# Editing a nanobody against a Daphniidae CSN8/PSMD8/EIF3K domain-containing protein

The target, a CSN8/PSMD8/EIF3K domain-containing protein from Daphniidae: MSSKVVLFESTAQELEKQELEGASGLALADLHSQLLSIYLCNFDLCNAKFLWKRISNEEKTTFPLLGQIWEVGQKLWLKEHNSVFNLLRNTSWPPSIEPYMSCLEENLRLKSLQLIGKAYLSITSATFTELVGYVDHPEDAEKLLAKLQEEQGWTCDSASQLIIPKRQTAQNVPLMRNEEQLQSLTQFVSFLEN

The starting nanobody, numbered sequentially along its chain: EVQLLESGGGEVQPGGSLRLSCAASGFTFDLYDMSWYRQAPGKQREWVSIIFLSGRTIYAESVKGRFTISRDNAKNTLYLQMSSLRAEDTAVYYCARETLDLAGLLGSSSIYWGQGTLVTVKP

Backbone model:
């Protein structure tokens, strides 16, 4: 259903194939930078960690971008999401991975909104802005709130500046929307049995 | 009522260009990330490109360098400029308003779709 979460899957598979075919030097470092970033934007932290472990210390020393990318992975692993927003905002990423880092930022913001909607009866505008990573961009926080009000039914008490999230329910889960996950589980079980 | 109406599709030779448009109404256009998707005959609908609120754009690898997404908030219109078209670009192209998946249920989300516009690239 969320096709953009999987949009980099074929790119990751091609990069994994090229890694096995024996890239070296700058080409290998560029490949690893992209693959690591794709894993992070999908929150595939296990594969990100395995990749980090297989990258040689010589490559890490020679290409410090890898360490900058992995610092983001470490913060995600530790669930330090505000630190991730700060890192993403304060780092200029090269064009080869900038789209993946943009995707990560948007995906992380969605996770923060999901948390706010489930965990808060009300939230101050200041805390909302911080949790969604817009401390230095309050106009973007205002746009996001306006979107939530229009699309999701959130409300804001303008006198108190409290934001009131709309309660989420699971009552309308369509059977057809679950089929992709069932297919994935079935394929995995079939693989193990064969 | 959210309405998205695509136009600009048609037949084109390989290497040719087309510009798709999507007229949007029923919502505050400049508050939403907007996307293009496409569906070739017999295949699943696939994502093509997104333009975020920030103005940043991301493209599927198969179209990167050939397609450009843009928007005109004053006209409530989303665009897709397609160049260097290939036979595999033949599909129905859909405009989409991206919806926040706050429930996170099994990866599903509500996306508002247009009716689509057919692009045919002759072999």
């Amino acid at each position: 259903m969320s096709s953009k979460v999987v949009l980099f899957e074929s790119t990751a598979q091609e990069l994994e194939k090229q890694e096995l075919e024996g890239a070296s030097g700058l080409a290998l470092a560029d490949l690893h930078s992209q693959l690591l970033s794709i894993y992070l934007c999908n929150f595939d932290l296990c594969n990100a960690k395995f990749l980090w472990k297989r990258i040689s210390n010589e490559e890490k020393t020679t290409f410090p971008l890898l360490g900058q990318i992995w610092e983001v992975g470490q913060k995600l692993w530790l669930k330090e999401h505000n630190s991730v927003f700060n890192l993403l905002r304060n780092t200029s990423w090269p064009p080869s991975i900038e789209p993946y880092m943009s995707c990560l930022e948007e995906n992380l913001r969605l996770k923060s909104l999901q948390l706010i909607g489930k965990a808060y009866l009300s939230i101050t505008s200041a805390t909302f802005t911080e949790l969604v990573g817009y401390v230095d961009h309050p106009e973007d926080a205002e746009k996001l709130l306006a979107k939530l009000q229009e699309e999701q039914g959130w409300t804001c008490d303008s006198a108190s500046q409290l934001i009131i999230p709309k309660r989420q329910t699971a009552q309308n889960v369509p059977l057809m929307r679950n089929e992709e996950q069932l297919q994935s589980l079935t394929q995995f079980v079939s693989f193990l049995e064969n | 009522e959210v309405q998205l109406l695509e136009s600009g599709g048609g037949e084109v030779q390989p290497g040719g260009s087309l510009r798709l448009s999507c007229a949007a109404s029923g919502f505050t256009f400049d508050l939403y990330d907007m996307s293009w998707y496409r569906q070739a005959p017999g295949k699943q609908r696939e994502w093509v490109s997104i333009i975020f609120l920030s103005g940043r754009t991301i493209y599927a690898e198969s179209v990167k360098g050939r397609f450009t997404i843009s928007r005109d908030n004053a006209k409530n219109t989303l665009y897709l400029q397609m160049s260097s078209l290939r036979a595999e670009d033949t599909a129905v192209y859909y405009c989409a308003r991206e919806t926040l998946d706050l429930a996170g249920l099994l990866g599903s989300s509500s996306i508002y779709w247009g009716q689509g516009t057919l692009v045919t690239v002759k072999p």

Every structure and effect on binding here was predicted by computer, not measured.

## 1. Leu31Trp/Tyr32Arg/Ala103Thr

In the binder's CDR1 loop, Leu31 lay against target Lys143, Ala146 and Lys147, while Tyr32 touched target Lys147 and Glu151 and hydrogen-bonded to Glu150. Ala103 in CDR3 only grazed the target.

The edits were expected to help, and this candidate became the running best. Trp31 also reached target Glu150, Arg32 formed salt bridges with Glu150 and Glu151, and Thr103 made no lasting contact. A positive charge beside two acids plausibly contributed, though the binder also shifted.

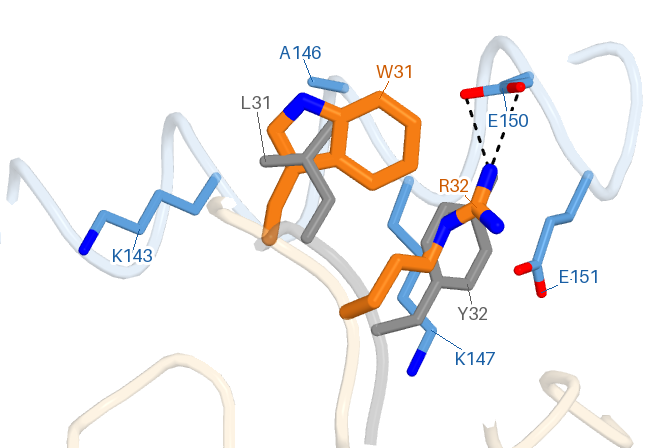
Leu31Trp/Tyr32Arg near target Lys147, Glu150 and Glu151, with old side chains gray, new ones orange and target residues blue. The close-ups each come from a single predicted structure, whose polar contacts are dashed; the discussion ignores those that don't recur across predictions.

## 2. Ile58Leu/Gly107Glu

Ile58 in CDR2 rested on target Ser102 and Cys103, and Gly107 in CDR3 brushed the target's N-terminal segment.

This pair was expected to hurt badly. The binder could not be placed reliably, leaving no contacts to explain why.

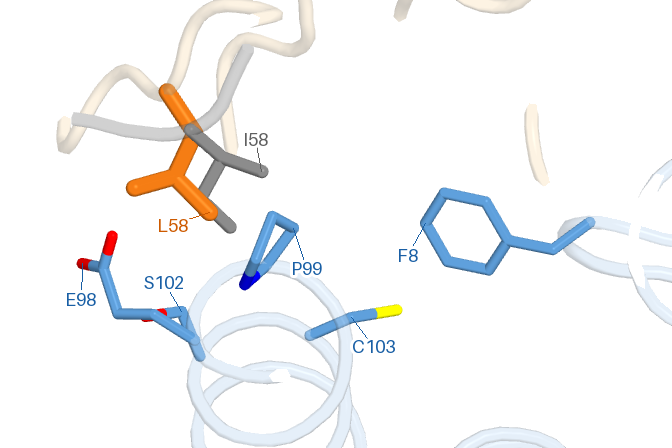
Ile58Leu near target Pro99, Ser102 and Cys103.

## 3. Trp31Leu/Arg32Tyr/Gly104Ala

Binder Trp31 covered the target helix from Lys143 to Glu150, Arg32 paired with target Glu150 and Glu151, and Gly104 skimmed target Leu110.

Restoring the original CDR1 while adding alanine was expected to hurt. In a shifted pose, Ala104's backbone hydrogen-bonded to target Gln114, but neutral Tyr32 could not replace the salt bridges, which may have mattered more.

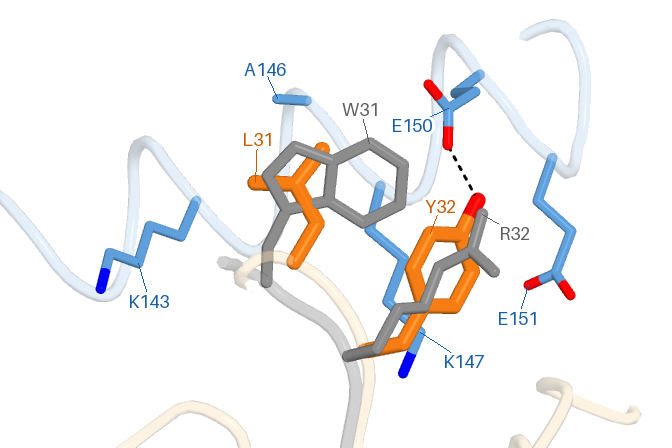
Trp31Leu/Arg32Tyr beside target Lys143, Lys147, Glu150 and Glu151.

## 4. Phe52His/Thr103Asp

Phe52 in CDR2 leaned on target Glu106, whereas binder Thr103 had no regular partner.

These edits were expected to hurt severely, and no dependable pose emerged. The smaller, more polar histidine may have packed poorly, but the added acid could also have been responsible.

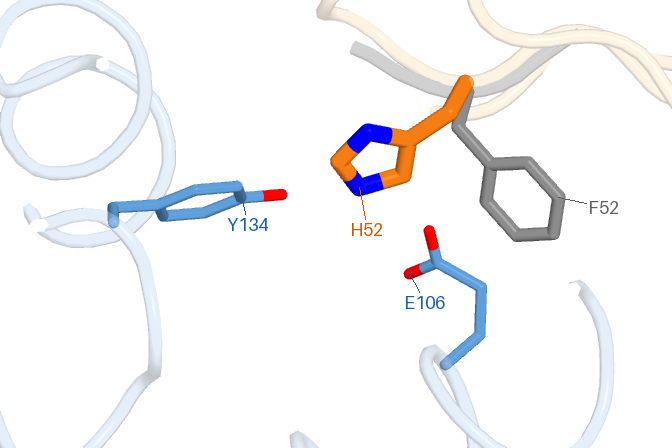
Phe52His, laid onto the earlier pose, near target Glu106 and Tyr134.

## 5. Leu53Phe/Asp101Asn

Leu53 in CDR2 touched target Asp140, Lys143 and Leu144. Asp101 in CDR3 scarcely reached target Leu110.

Expected to help, both edits joined the running best. Phe53 kept leucine's partners and added target Tyr134 and Lys147, while Asn101 had no consistent contact. The larger ring probably filled this patch better, although removing a negative charge may also have counted.

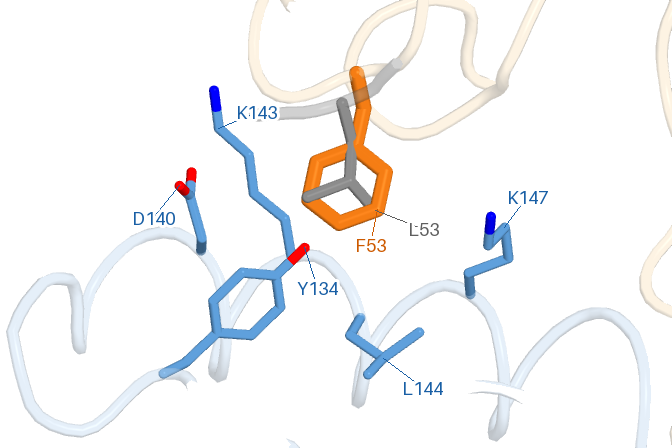
Leu53Phe among target Tyr134, Asp140, Lys143, Leu144 and Lys147.

## 6. Arg32Tyr/Thr103Ala

Binder Arg32 lay along target Lys147 and bridged to Glu150 and Glu151, while binder Thr103 remained unpartnered.

The double reversion was expected to hurt greatly. Tyr32 touched only target Glu151, and Ala103 met target Pro174. The binder moved, and its Asp33 lost a salt bridge to target Lys147. Weaker charge pairing along this helix was a likely cause.

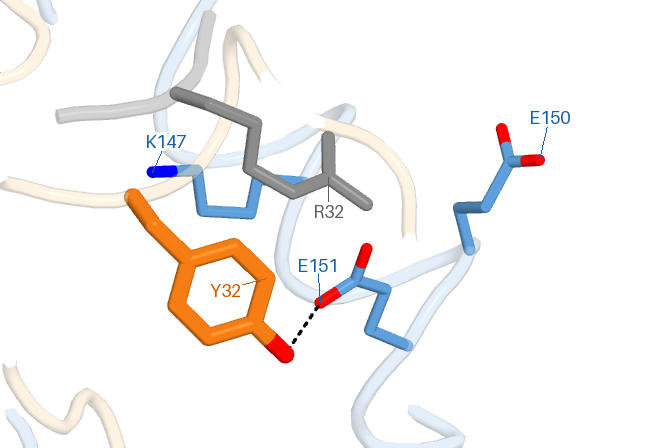
Arg32Tyr beside target Lys147, Glu150 and Glu151.

## 7. Asp30Thr/Leu100Phe

Asp30 in CDR1 grazed target Lys143. Leu100 in CDR3 nestled against target Lys147 and Leu148, with backbone hydrogen bonds to Glu151 and Gln152.

Together, the edits were expected to hurt considerably. Thr30 found no partner. Phe100 reached further, to target Leu110 and Leu113, but the backbone bonds disappeared and the displaced binder lost CDR1 salt bridges. The ring may have been too bulky to sit as leucine had.

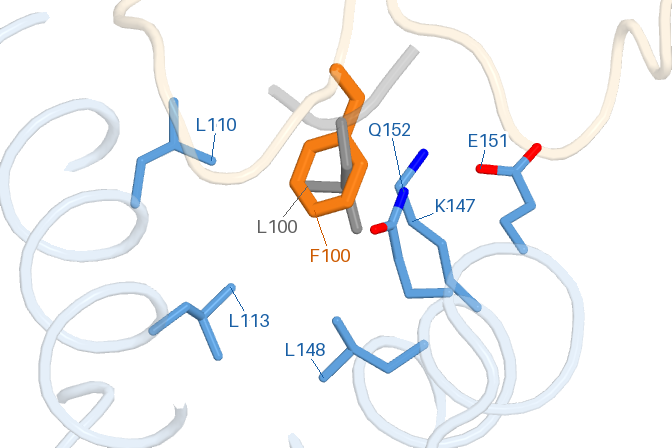
Leu100Phe among target Leu110, Leu113, Lys147, Leu148 and Gln152.

## 8. Arg56Ser/Leu105Thr

Arg56 in CDR2 formed salt bridges with target Glu105 and Glu106 and hydrogen-bonded to Ser102, though it sat near the target's like-charged Arg109. Binder Leu105 touched target Asn42 and Asn107.

Shortening both side chains was expected to hurt sharply. The pose changed, with Ser56 merely brushing target Glu106 and Thr105 grazing target Ser190. Both replacements were probably too small to maintain the old contacts.

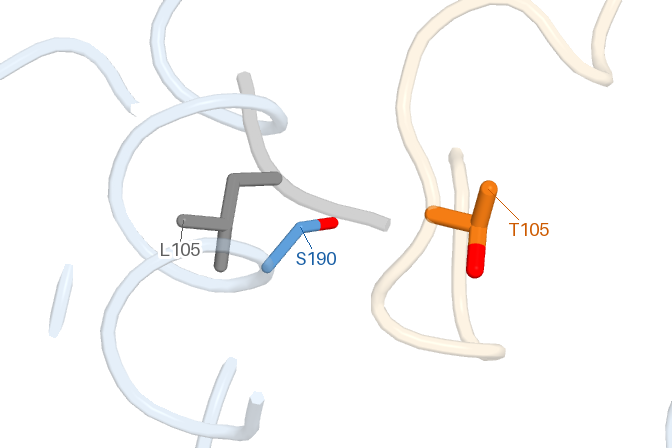
Leu105Thr near target Ser190, with the old binder laid onto the new pose.

## 9. Phe53Tyr/Thr103Ala

Binder Phe53 occupied the patch around target Tyr134 and Leu144, and binder Thr103 still lacked a stable contact.

This combination was expected to hurt a great deal. With no trustworthy pose, the effect could not be traced to either edit.

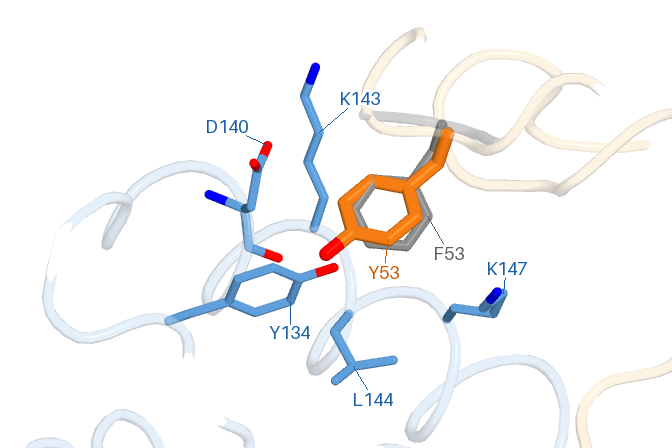
Phe53Tyr, laid onto the earlier pose, near target Tyr134, Asp140 and Leu144.

## 10. Arg56Asn/Thr103Gln/Leu105Asp

In the running best, Arg56 paired with target Glu105 and Glu106, Thr103 was free, and Leu105 rested on target Asn42 and Asn107.

The trio was expected to hurt substantially. Asn56 hydrogen-bonded to both glutamates, Gln103 hardly touched the target, and Asp105 formed a salt bridge with target Lys111. These new polar contacts apparently could not make up for arginine's charge and leucine's nonpolar surface.

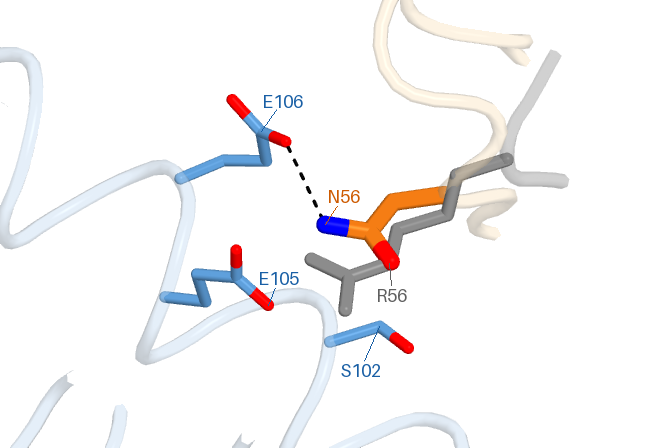
Arg56Asn beside target Ser102, Glu105 and Glu106.

## 11. Trp31Ile/Thr99Asp

Binder Trp31 lay across target Lys143, Ala146, Lys147 and Glu150, while Thr99 in CDR3 just reached target Glu151.

The changes were expected to help and were carried into the running best. Ile31 kept all of tryptophan's partners, suggesting that a large ring was unnecessary. Asp99 pressed against target Glu151, normally an unfavorable meeting of like charges. Gains nearby may have compensated, including a backbone hydrogen bond from binder Glu98 to target Lys147, but the contacts did not fully explain the result.

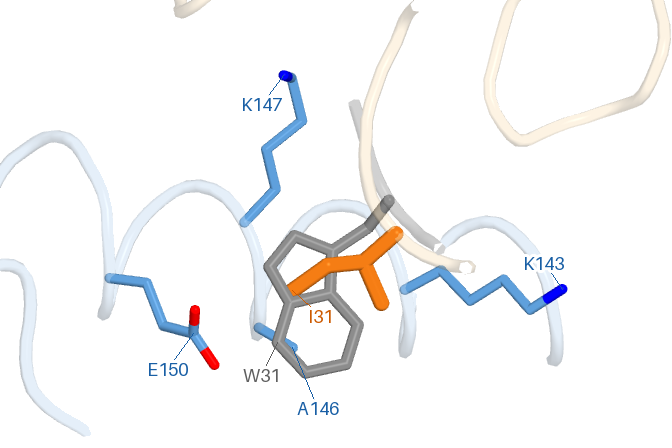
Trp31Ile against target Lys143, Ala146, Lys147 and Glu150.

## 12. Glu98Arg/Asp99Tyr

Binder Glu98 made that backbone bond to target Lys147, and its neighbor Asp99 touched target Glu151.

Replacing both acids was expected to hurt heavily. The binder repositioned, with Arg98 against target Leu7 and Tyr99 lacking a steady partner. Added bulk and altered charge may have disturbed how CDR3 sat.

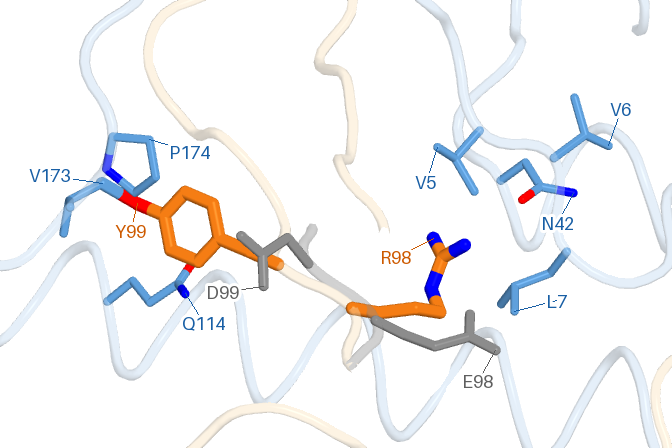
Glu98Arg/Asp99Tyr with target Val5, Leu7 and Gln114, the old binder laid onto the new pose.

## 13. Leu100Trp/Leu105Met

Binder Leu100 fitted against target Lys147, Leu148 and Gln152, and binder Leu105 now contacted target Phe43, Asn107 and Lys111.

Here the edits were expected to hurt markedly. Trp100 touched only target Leu110 and lost leucine's backbone hydrogen bonds, while Met105 skimmed target Lys4. As in candidate 7, shape seemed to matter more than hydrophobic bulk.

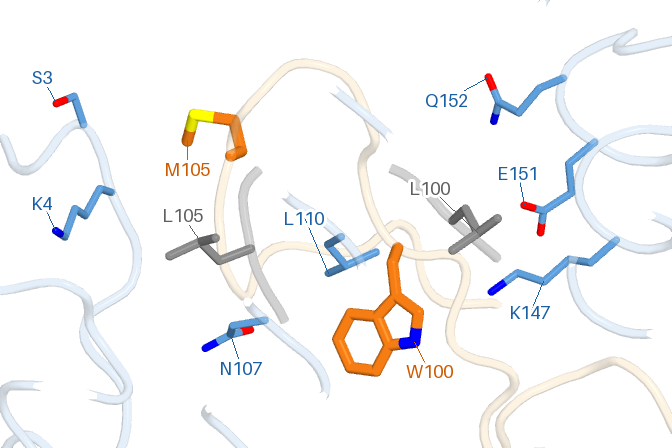
Leu100Trp/Leu105Met with target Lys4, Asn107, Leu110 and Lys147.

## 14. Phe53Tyr/Asp99Asn

Binder Phe53 sat beside target Tyr134 and Leu144, and binder Asp99 faced the target's acidic Glu151.

The pair was expected to hurt. Tyr53 kept the ring's contacts and added a hydrogen bond to target Tyr134, and Asn99 removed the like-charge pairing, so the local chemistry offered no clear explanation. Losses elsewhere, including binder Glu98's backbone bond, may have outweighed both gains.

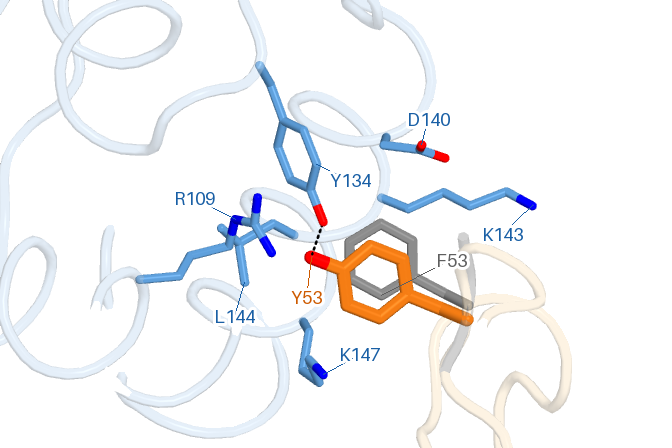
Phe53Tyr among target Arg109, Tyr134, Asp140 and Leu144.

## 15. Arg56Gln/Leu106His

Binder Arg56 bridged to target Glu105 and Glu106. Leu106 in CDR3 lay on target Cys103 and Asn107, with a backbone hydrogen bond to the latter.

These substitutions were expected to hurt. In an altered pose, Gln56 hydrogen-bonded to target Ser102 and Glu105, and His106 moved to target Val5. Losing arginine's salt bridges probably contributed, as may the loss of leucine's packing.

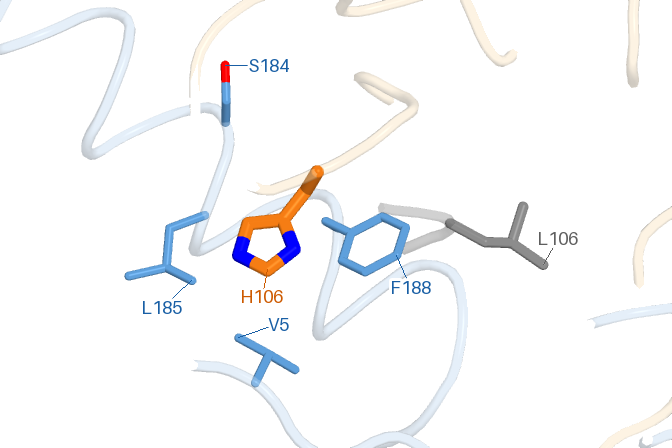
Leu106His with target Val5, Ser184, Leu185 and Phe188, the old binder laid onto the new pose.

## What the predictions favored

Candidate 11 was the best overall. Its accumulated edits, Leu31Ile/Tyr32Arg/Leu53Phe/Thr99Asp/Asp101Asn/Ala103Thr, were expected to help greatly relative to the start, and its interface was predicted with confidence.

Its sequence: EVQLLESGGGEVQPGGSLRLSCAASGFTFDIRDMSWYRQAPGKQREWVSIIFFSGRTIYAESVKGRFTISRDNAKNTLYLQMSSLRAEDTAVYYCAREDLNLTGLLGSSSIYWGQGTLVTVKP

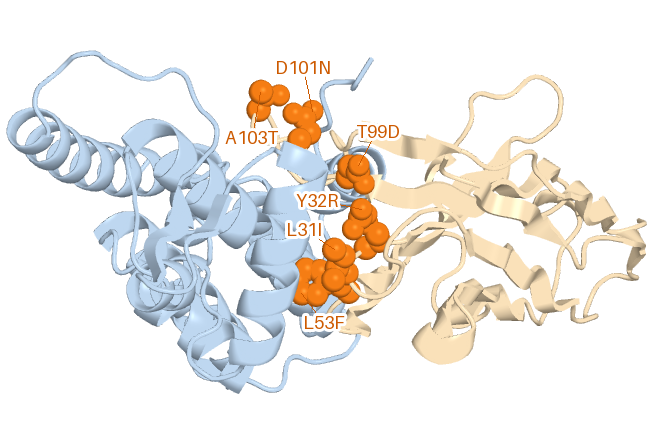
The final complex, with the target pale blue, the binder pale orange and side chains that differ from the start as orange spheres.

Because edits always came in groups, single-position preferences remained inferences. The predictions favored arginine at binder position 32, facing target Glu150 and Glu151, and at 56, facing target Glu105 and Glu106. Binder Asp33 supplied the opposite charge for target Lys147.

Around these charges, they favored well-fitted nonpolar side chains on the binder: Ile31 on the helix carrying target Lys147, Phe52 and Phe53 in CDR2, Ile58 by target Cys103, and CDR3 leucines at 100, 105 and 106. The roles of binder Asp99, Asn101 and Thr103 stayed unclear.

The predictions argued against neutral replacements for either arginine, aromatic bulk at binder position 100, tyrosine at 53, and polar side chains at 105 or 106, even where a replacement offered a new hydrogen bond.